Biochemist: The target is a blue (type 1) copper domain-containing protein from Actinomycetota, possibly just one domain of it. The binder is a 90-residue minibinder.

Target sequence: MGSMKGDVMGKLASEADADRTIKVVMLDELAFDPAELEVAEGDVVIFEVVNEGKARHEFILGDENYQDMHEGDMADGGHGAEMDNGLSLGPGESGSLSWGFDEAGEVLYECHEPGHYEGGMVGAIDVG

Starting binder: SNEEIIERIVRETIREFKKKYPDDFDYQIPKVIVEVYYRFFRERGLPLSMLHPLPPEELPREERRYYRRIARKYNKLIKKNFREILKEYQ

The predicted pose of the binder on its target:
Amino acid sequence: MGSMKGDVMGKLASEADADRTIKVVMLDELAFDPAELEVAEGDVVIFEVVNEGKARHEFILGDENYQDMHEGDMADGGHGAEMDNGLSLGPGESGSLSWGFDEAGEVLYECHEPGHYEGGMVGAIDVG
Amino acid sequence: SNEEIIERIVRETIREFKKKYPDDFDYQIPKVIVEVYYRFFRERGLPLSMLHPLPPEELPREERRYYRRIARKYNKLIKKNFREILKEYQ
């Protein structure tokens, strides 16, 4: 178990290994639907993410420390769309992310588009 | 109660944005909800740095973490009220 500095709490996985498919909707009121999820440690989940809003939104997986670090990196010109643990979607776009959950605990999904972080655009996954 | 404060702030904020941006309100929705959080936190006496709708890169990391945790605490209540009241204006 690595760092206390931030952890994505999993890794990319093959869709062929998926145990579940979960649809997540991103909304302009700076919300994810659903906003709370439960998965089992060891699950492989296909996230089918759709942006139903008129603004660009992100779906970035990681624990709270990772999300705080990523927000700082975005302020320094980082790239959310090029990360293995997330998606960046324009209005009406859809994407998928297959993720293996290796660690019990809380994993967040957040949008880090400018202004959206302080608007509380966050969801939580309880990995048990 | 926090619900009464939130309801008033949501109604006032939506009304103001619709008046200022009558043709573009739908594109303002992310900004409207951020302003709701700003006004609510201001009324609750939260630290002044939370009272600025600043770009994320302008806040210290520890301060953003703190305020984000507070935003999460009120997310369900604020988002529910916002969605319900927004329907009245559509």

What is the site like?

Structural biologist: It is largely acidic. The target presents Asp28, Glu29 and Leu30 near Lys54, a helical stretch with Glu64, Asp68 and Glu71, and a segment from Tyr117 to Gly120. The binder meets it mainly with its second and third helices. All structures and binding outcomes here are computed, not measured.

Biochemist: What does p.Val34Ile+p.Lys79Gln do to the starting binder?

Structural biologist: Predicted affinity falls. Ile34, in helix 2, settles against target Leu30 and Gly115. In helix 3, Gln79 keeps the lysine's hydrogen bonds to the backbone of target Leu30 and Gly119, but loses its packing along target Glu29 to Ala31. A long, positive side chain may suit that spot better, though the pose also shifts and either substitution could be responsible.

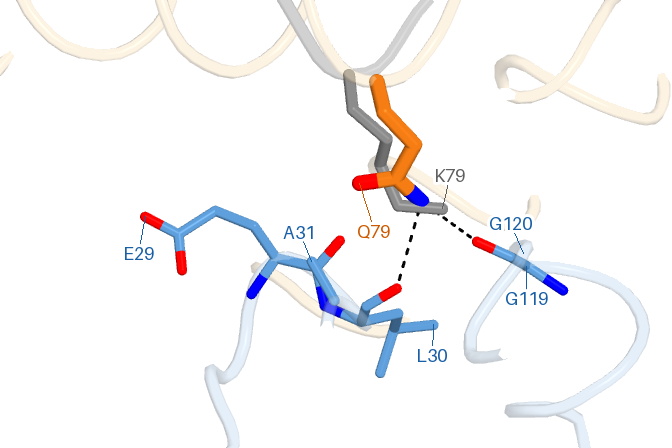
The p.Lys79Gln substitution near target Glu29, Leu30, Ala31 and Gly119, with the old side chain gray, the new one orange and target residues blue. Here and below, any dashes link polar atoms that lie close in one sampled model; the description keeps to bonds found in a majority of the models.

Biochemist: And p.Asp26Glu+p.Tyr37His?

Structural biologist: This candidate ranks about level with the parent, our best design so far, which stays. Both new helix 2 residues do what the old ones do: Glu26 lies against target Lys54, and His37 against target Gly119.

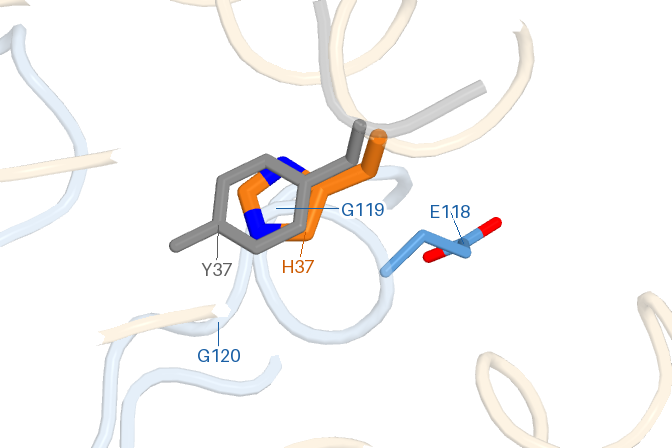
The p.Tyr37His substitution beside target Glu118, Gly119 and Gly120.

Biochemist: What about p.Tyr37Ser+p.Arg61Asn+p.Arg68Met?

Structural biologist: It is far less likely to bind, by the model. Ser37 no longer reaches target Gly119, and Asn61 lets go of target Met69. Met68 gives up a salt bridge to target Glu110 and only grazes target Tyr117. The pose moves too. Removing a ring and two helix 3 arginines opposite an acidic surface plausibly adds up.

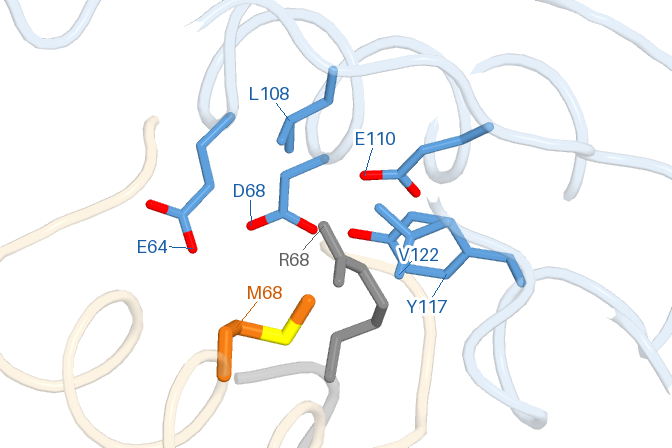
The p.Arg68Met substitution among target Glu64, Asp68, Glu110 and Tyr117.

Biochemist: How does p.Ile33Met+p.Tyr37His fare?

Structural biologist: Predicted affinity rises, and this becomes the parent. Met33 keeps the isoleucine's packing on target Glu29 and Leu30 and also reaches target Gly119, where His37 rests. The pose shifts, and the binder's loop residues His52 and Pro53 gain contacts. Those also appear in the earlier His37 candidate without benefit, so I suspect methionine's longer, flexible side chain helps, although it is never tested alone.

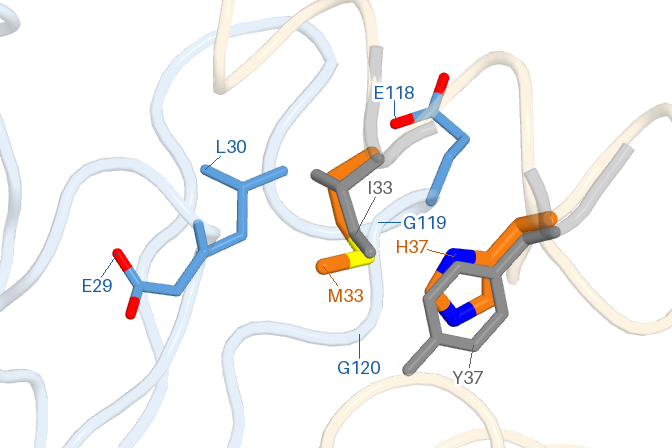
The p.Ile33Met+p.Tyr37His substitutions with target Glu29, Leu30 and Gly119.

Biochemist: From that parent, what does p.Pro30Tyr+p.Arg83Asn give?

Structural biologist: A candidate that ranks lower. Pro30, in helix 2, fits against target Asp28 and Leu30. Tyr30 forms a backbone hydrogen bond with that aspartate and spreads over target Leu30, Ala55 and His116, so extra contact does not explain the result. Position 83 hardly meets the target either way, though Asn83 removes a positive charge near target Glu29.

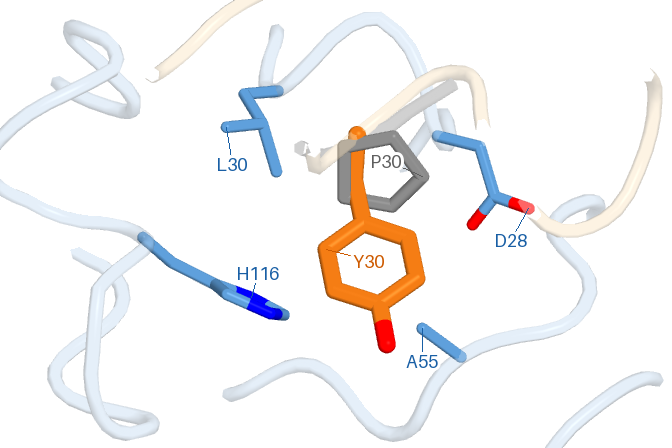
The p.Pro30Tyr substitution with target Asp28, Leu30, Ala55 and His116.

Biochemist: And p.Tyr38His+p.Arg61Glu+p.Lys76Gln?

Structural biologist: Predicted affinity holds steady, and the parent stays. His38, in helix 2, hydrogen-bonds to target Glu118 where tyrosine packs. Glu61 keeps a hydrogen bond to target Asn65 despite the reversed charge. Gln76, in helix 3, loses the salt bridge to target Glu36, which is either dispensable or offset here.

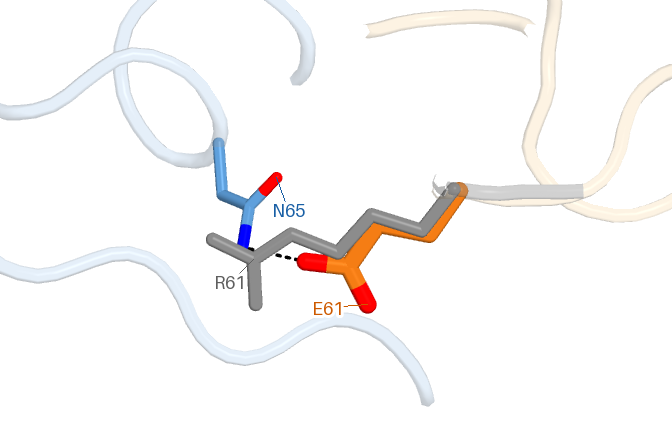
The p.Arg61Glu substitution beside target Asn65.

Biochemist: What happens with p.Pro53Gln+p.Phe82Met?

Structural biologist: Predicted affinity falls steeply. Pro53 nestles against target Asp68, Glu71 and Tyr117, while Gln53 retains only the tyrosine. In helix 3, Met82 loses the phenylalanine's contact with target Glu29, and nearby Lys79 loses some of its hold. Two rings become flexible chains, probably weakening two separate patches.

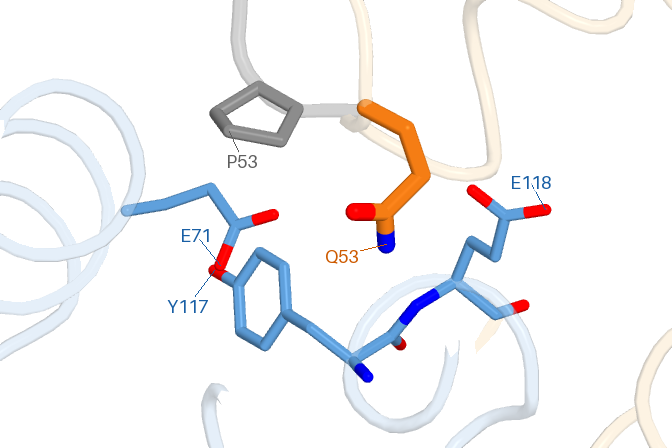
The p.Pro53Gln substitution near target Glu71, Tyr117 and Glu118, with the old binder laid onto the new pose.

Biochemist: How about p.Asp26Glu+p.Arg72Gln?

Structural biologist: By the model, it is about as likely to bind as the parent, and is not kept. The longer Glu26 gains a salt bridge to target Lys54, while Gln72, in helix 3, loses one to target Glu106 and just brushes target Val122. The two effects may cancel.

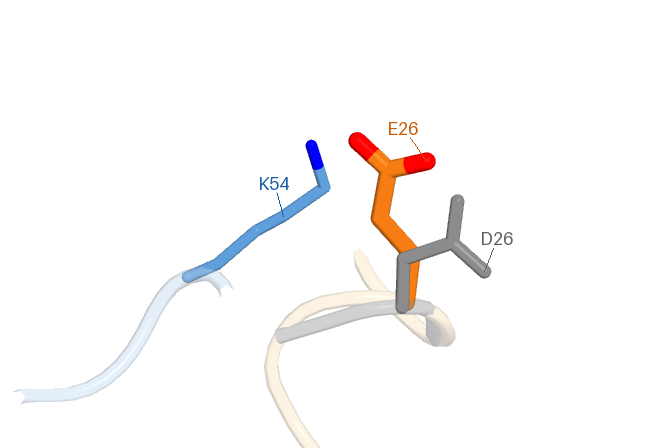
The p.Asp26Glu substitution beside target Lys54.

Biochemist: Where does p.Leu51Val+p.Phe82Tyr land?

Structural biologist: It ranks far lower. The loop's slight contact with target Tyr117 and Glu118 disappears with the shorter Val51. Tyr82 still lies on target Glu29, while Lys79 trades a backbone hydrogen bond at target Gly120 for one at that glutamate. These small changes hardly account for so large a drop.

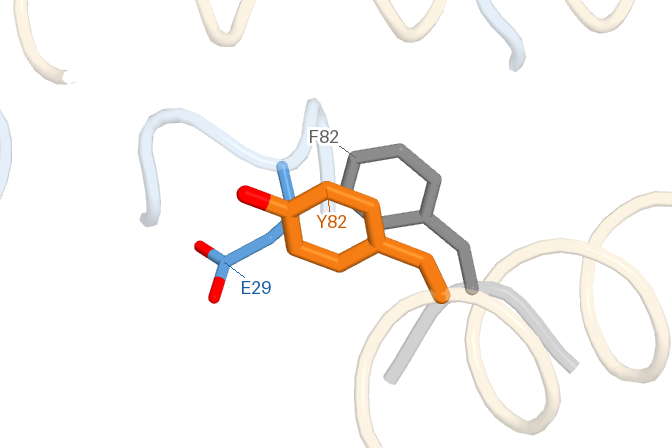
The p.Phe82Tyr substitution beside target Glu29.

Biochemist: What about p.Asp26Ser+p.Leu54Ile+p.Arg61Glu?

Structural biologist: It is more likely to bind, by the model, and takes over as parent. Ser26 still touches target Lys54, and binder position 54 makes no lasting contact before or after. Glu61 lacks the arginine's hydrogen bond to target Asn65, while Leu51 now packs against target Glu118. The loop may sit better, but no single substitution can take the credit.

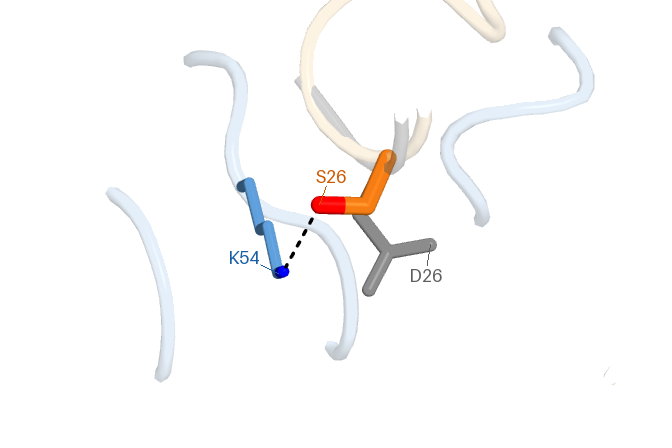
The p.Asp26Ser substitution beside target Lys54.

Biochemist: And p.Ser26Leu+p.Lys76Met on that parent?

Structural biologist: Predicted affinity falls sharply. Leu26 stays against target Lys54, but Met76 cannot form the salt bridge to target Glu36. Since the Gln76 candidate loses that bridge without falling, the trouble may be placing hydrophobic side chains beside charged target residues.

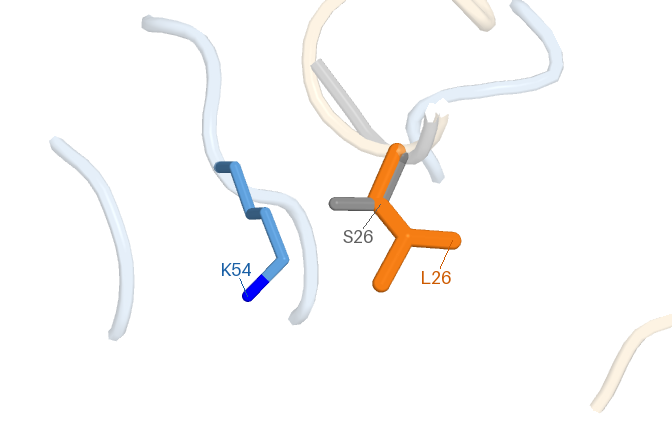
The p.Ser26Leu substitution beside target Lys54.

Biochemist: What comes of p.His37Asn+p.Tyr38Arg+p.Pro53Asn?

Structural biologist: The candidate ranks much lower. Asn37 adds hydrogen bonds to the backbone of target Glu118 and Gly119, and Arg38 forms a salt bridge with that glutamate. But Asn53 loses all of the proline's packing on target Asp68, Glu71 and Tyr117. The new polar contacts apparently cannot make up for it.

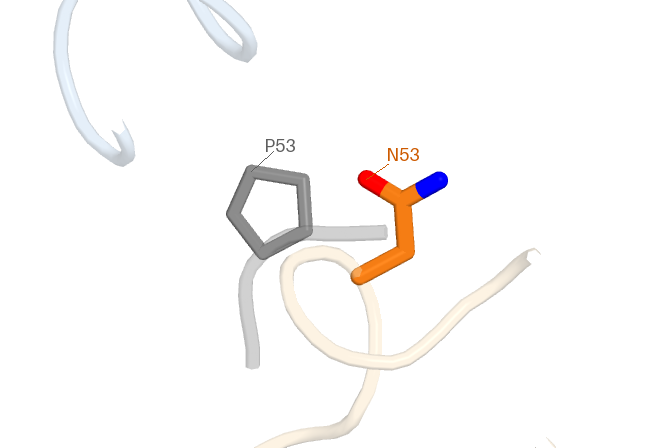
The p.Pro53Asn substitution, with the old binder laid onto the new pose and no target residue close enough to draw.

Biochemist: How does p.Tyr38Ala+p.Arg72Tyr+p.Arg83Met do?

Structural biologist: By the model, it is much less likely to bind. Ala38 drops a faint contact with target Glu118. Tyr72 packs on target Val122 instead of pairing with target Glu106, and Met83 packs on target Glu29. Lys79 also loses its hydrogen bond to target Gly120. Packing seems a poor exchange for two positive charges on this acidic face.

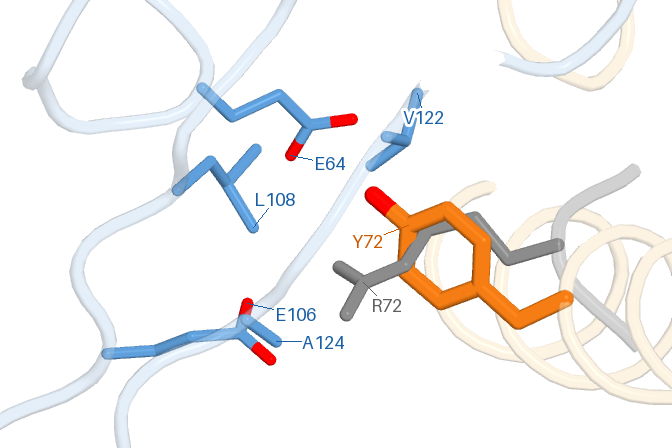
The p.Arg72Tyr substitution among target Glu106, Leu108 and Val122.

Biochemist: And p.Leu51Glu+p.Arg72Asn?

Structural biologist: There is a large fall in predicted affinity. Glu51 leaves target Glu118, perhaps repelled by its like charge, and the short, neutral Asn72 loses the salt bridge to target Glu106. The pose shifts, costing contacts at the binder's Ile29, Pro30 and His52 too.

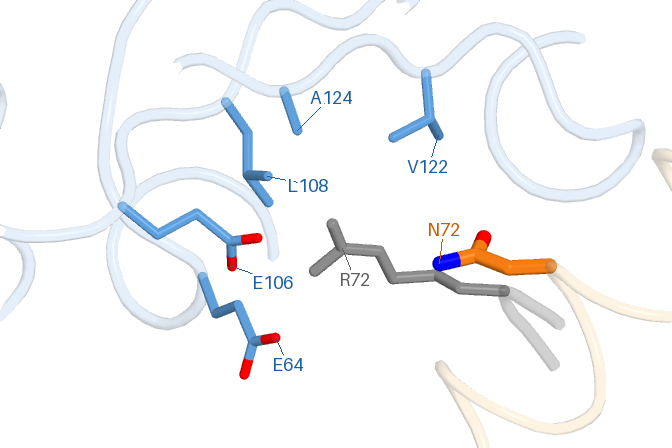
The p.Arg72Asn substitution near target Glu64, Glu106 and Val122.

Biochemist: What does p.Pro53Tyr+p.Glu61Leu do?

Structural biologist: Predicted affinity is essentially unchanged, so the parent stays. Tyr53 keeps the packing on target Asp68 and Glu71, and touches target Gly72 instead of Tyr117. Another ring can apparently cover this patch where glutamine and asparagine do not. Leu61, like the glutamate, only skims the target.

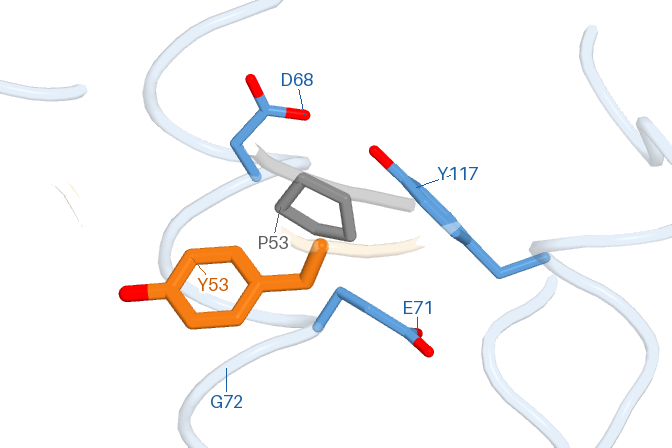
The p.Pro53Tyr substitution with target Asp68, Glu71, Gly72 and Tyr117.

Biochemist: What about p.Leu51Phe+p.Arg68Glu?

Structural biologist: It ranks far lower, and the model cannot place it reliably, so its contacts are unknown. In the parent, Leu51 packs on target Glu118, and Arg68 forms salt bridges with target Glu64 and Asp68. A glutamate there would probably be repelled, though the bulkier Phe51 may also contribute.

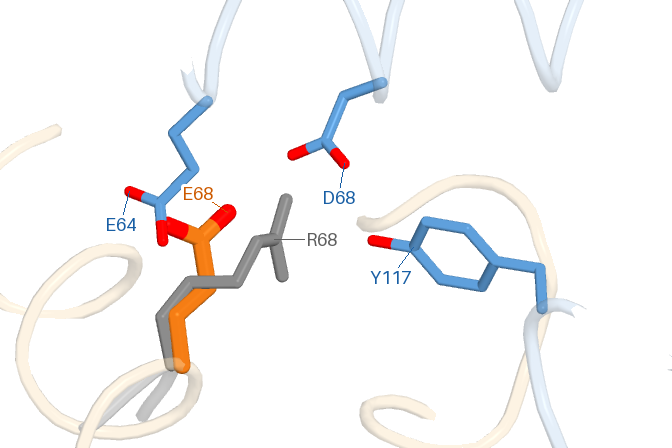
The p.Arg68Glu substitution near target Glu64, Asp68 and Tyr117, with the variant laid onto the parent's pose.

Biochemist: Which design comes out best overall?

Structural biologist: The one carrying p.Asp26Ser+p.Ile33Met+p.Tyr37His+p.Leu54Ile+p.Arg61Glu. It ranks far higher than the start, with a confidently predicted interface.

Final binder: SNEEIIERIVRETIREFKKKYPDDFSYQIPKVMVEVHYRFFRERGLPLSMLHPIPPEELPEEERRYYRRIARKYNKLIKKNFREILKEYQ

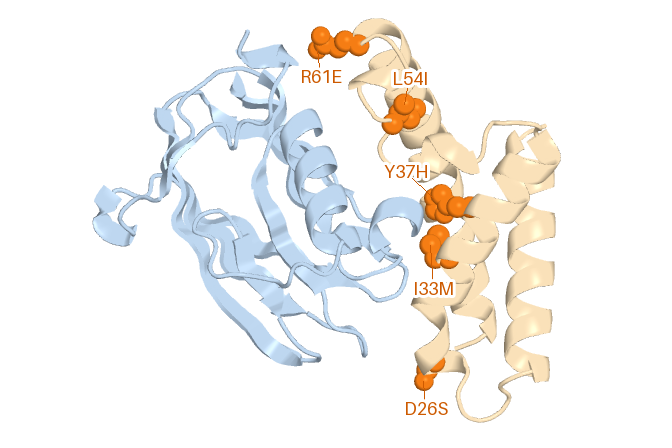
The whole final complex, with the target pale blue, the binder pale orange and side chains that differ from the start as orange spheres.

Biochemist: So what does this target want from a binder?

Structural biologist: The predictions favor long, positive side chains on helix 3: Arg68 for target Glu64 and Asp68, Arg72 for target Glu106, Lys76 for target Glu36, and Lys79 for the backbone of target Leu30, Gly119 and Gly120. Glutamine can be tolerated at 72 or 76, and 61 needs no positive charge.

They also favor close packing: Pro30 and Met33 on target Leu30, His37 on target Gly119, and Phe82 on target Glu29. In the loop, Leu51 belongs against target Glu118, and proline or tyrosine at 53 against target Asp68 and Glu71. Position 26 suits a polar residue beside target Lys54.

Because the substitutions come in groups, individual blame is uncertain. Still, the predictions argue against acids at 51 or 68, amide side chains at 53, hydrophobic replacements at 26, 68, 72 or 76, and giving up existing packing to gain polar contacts.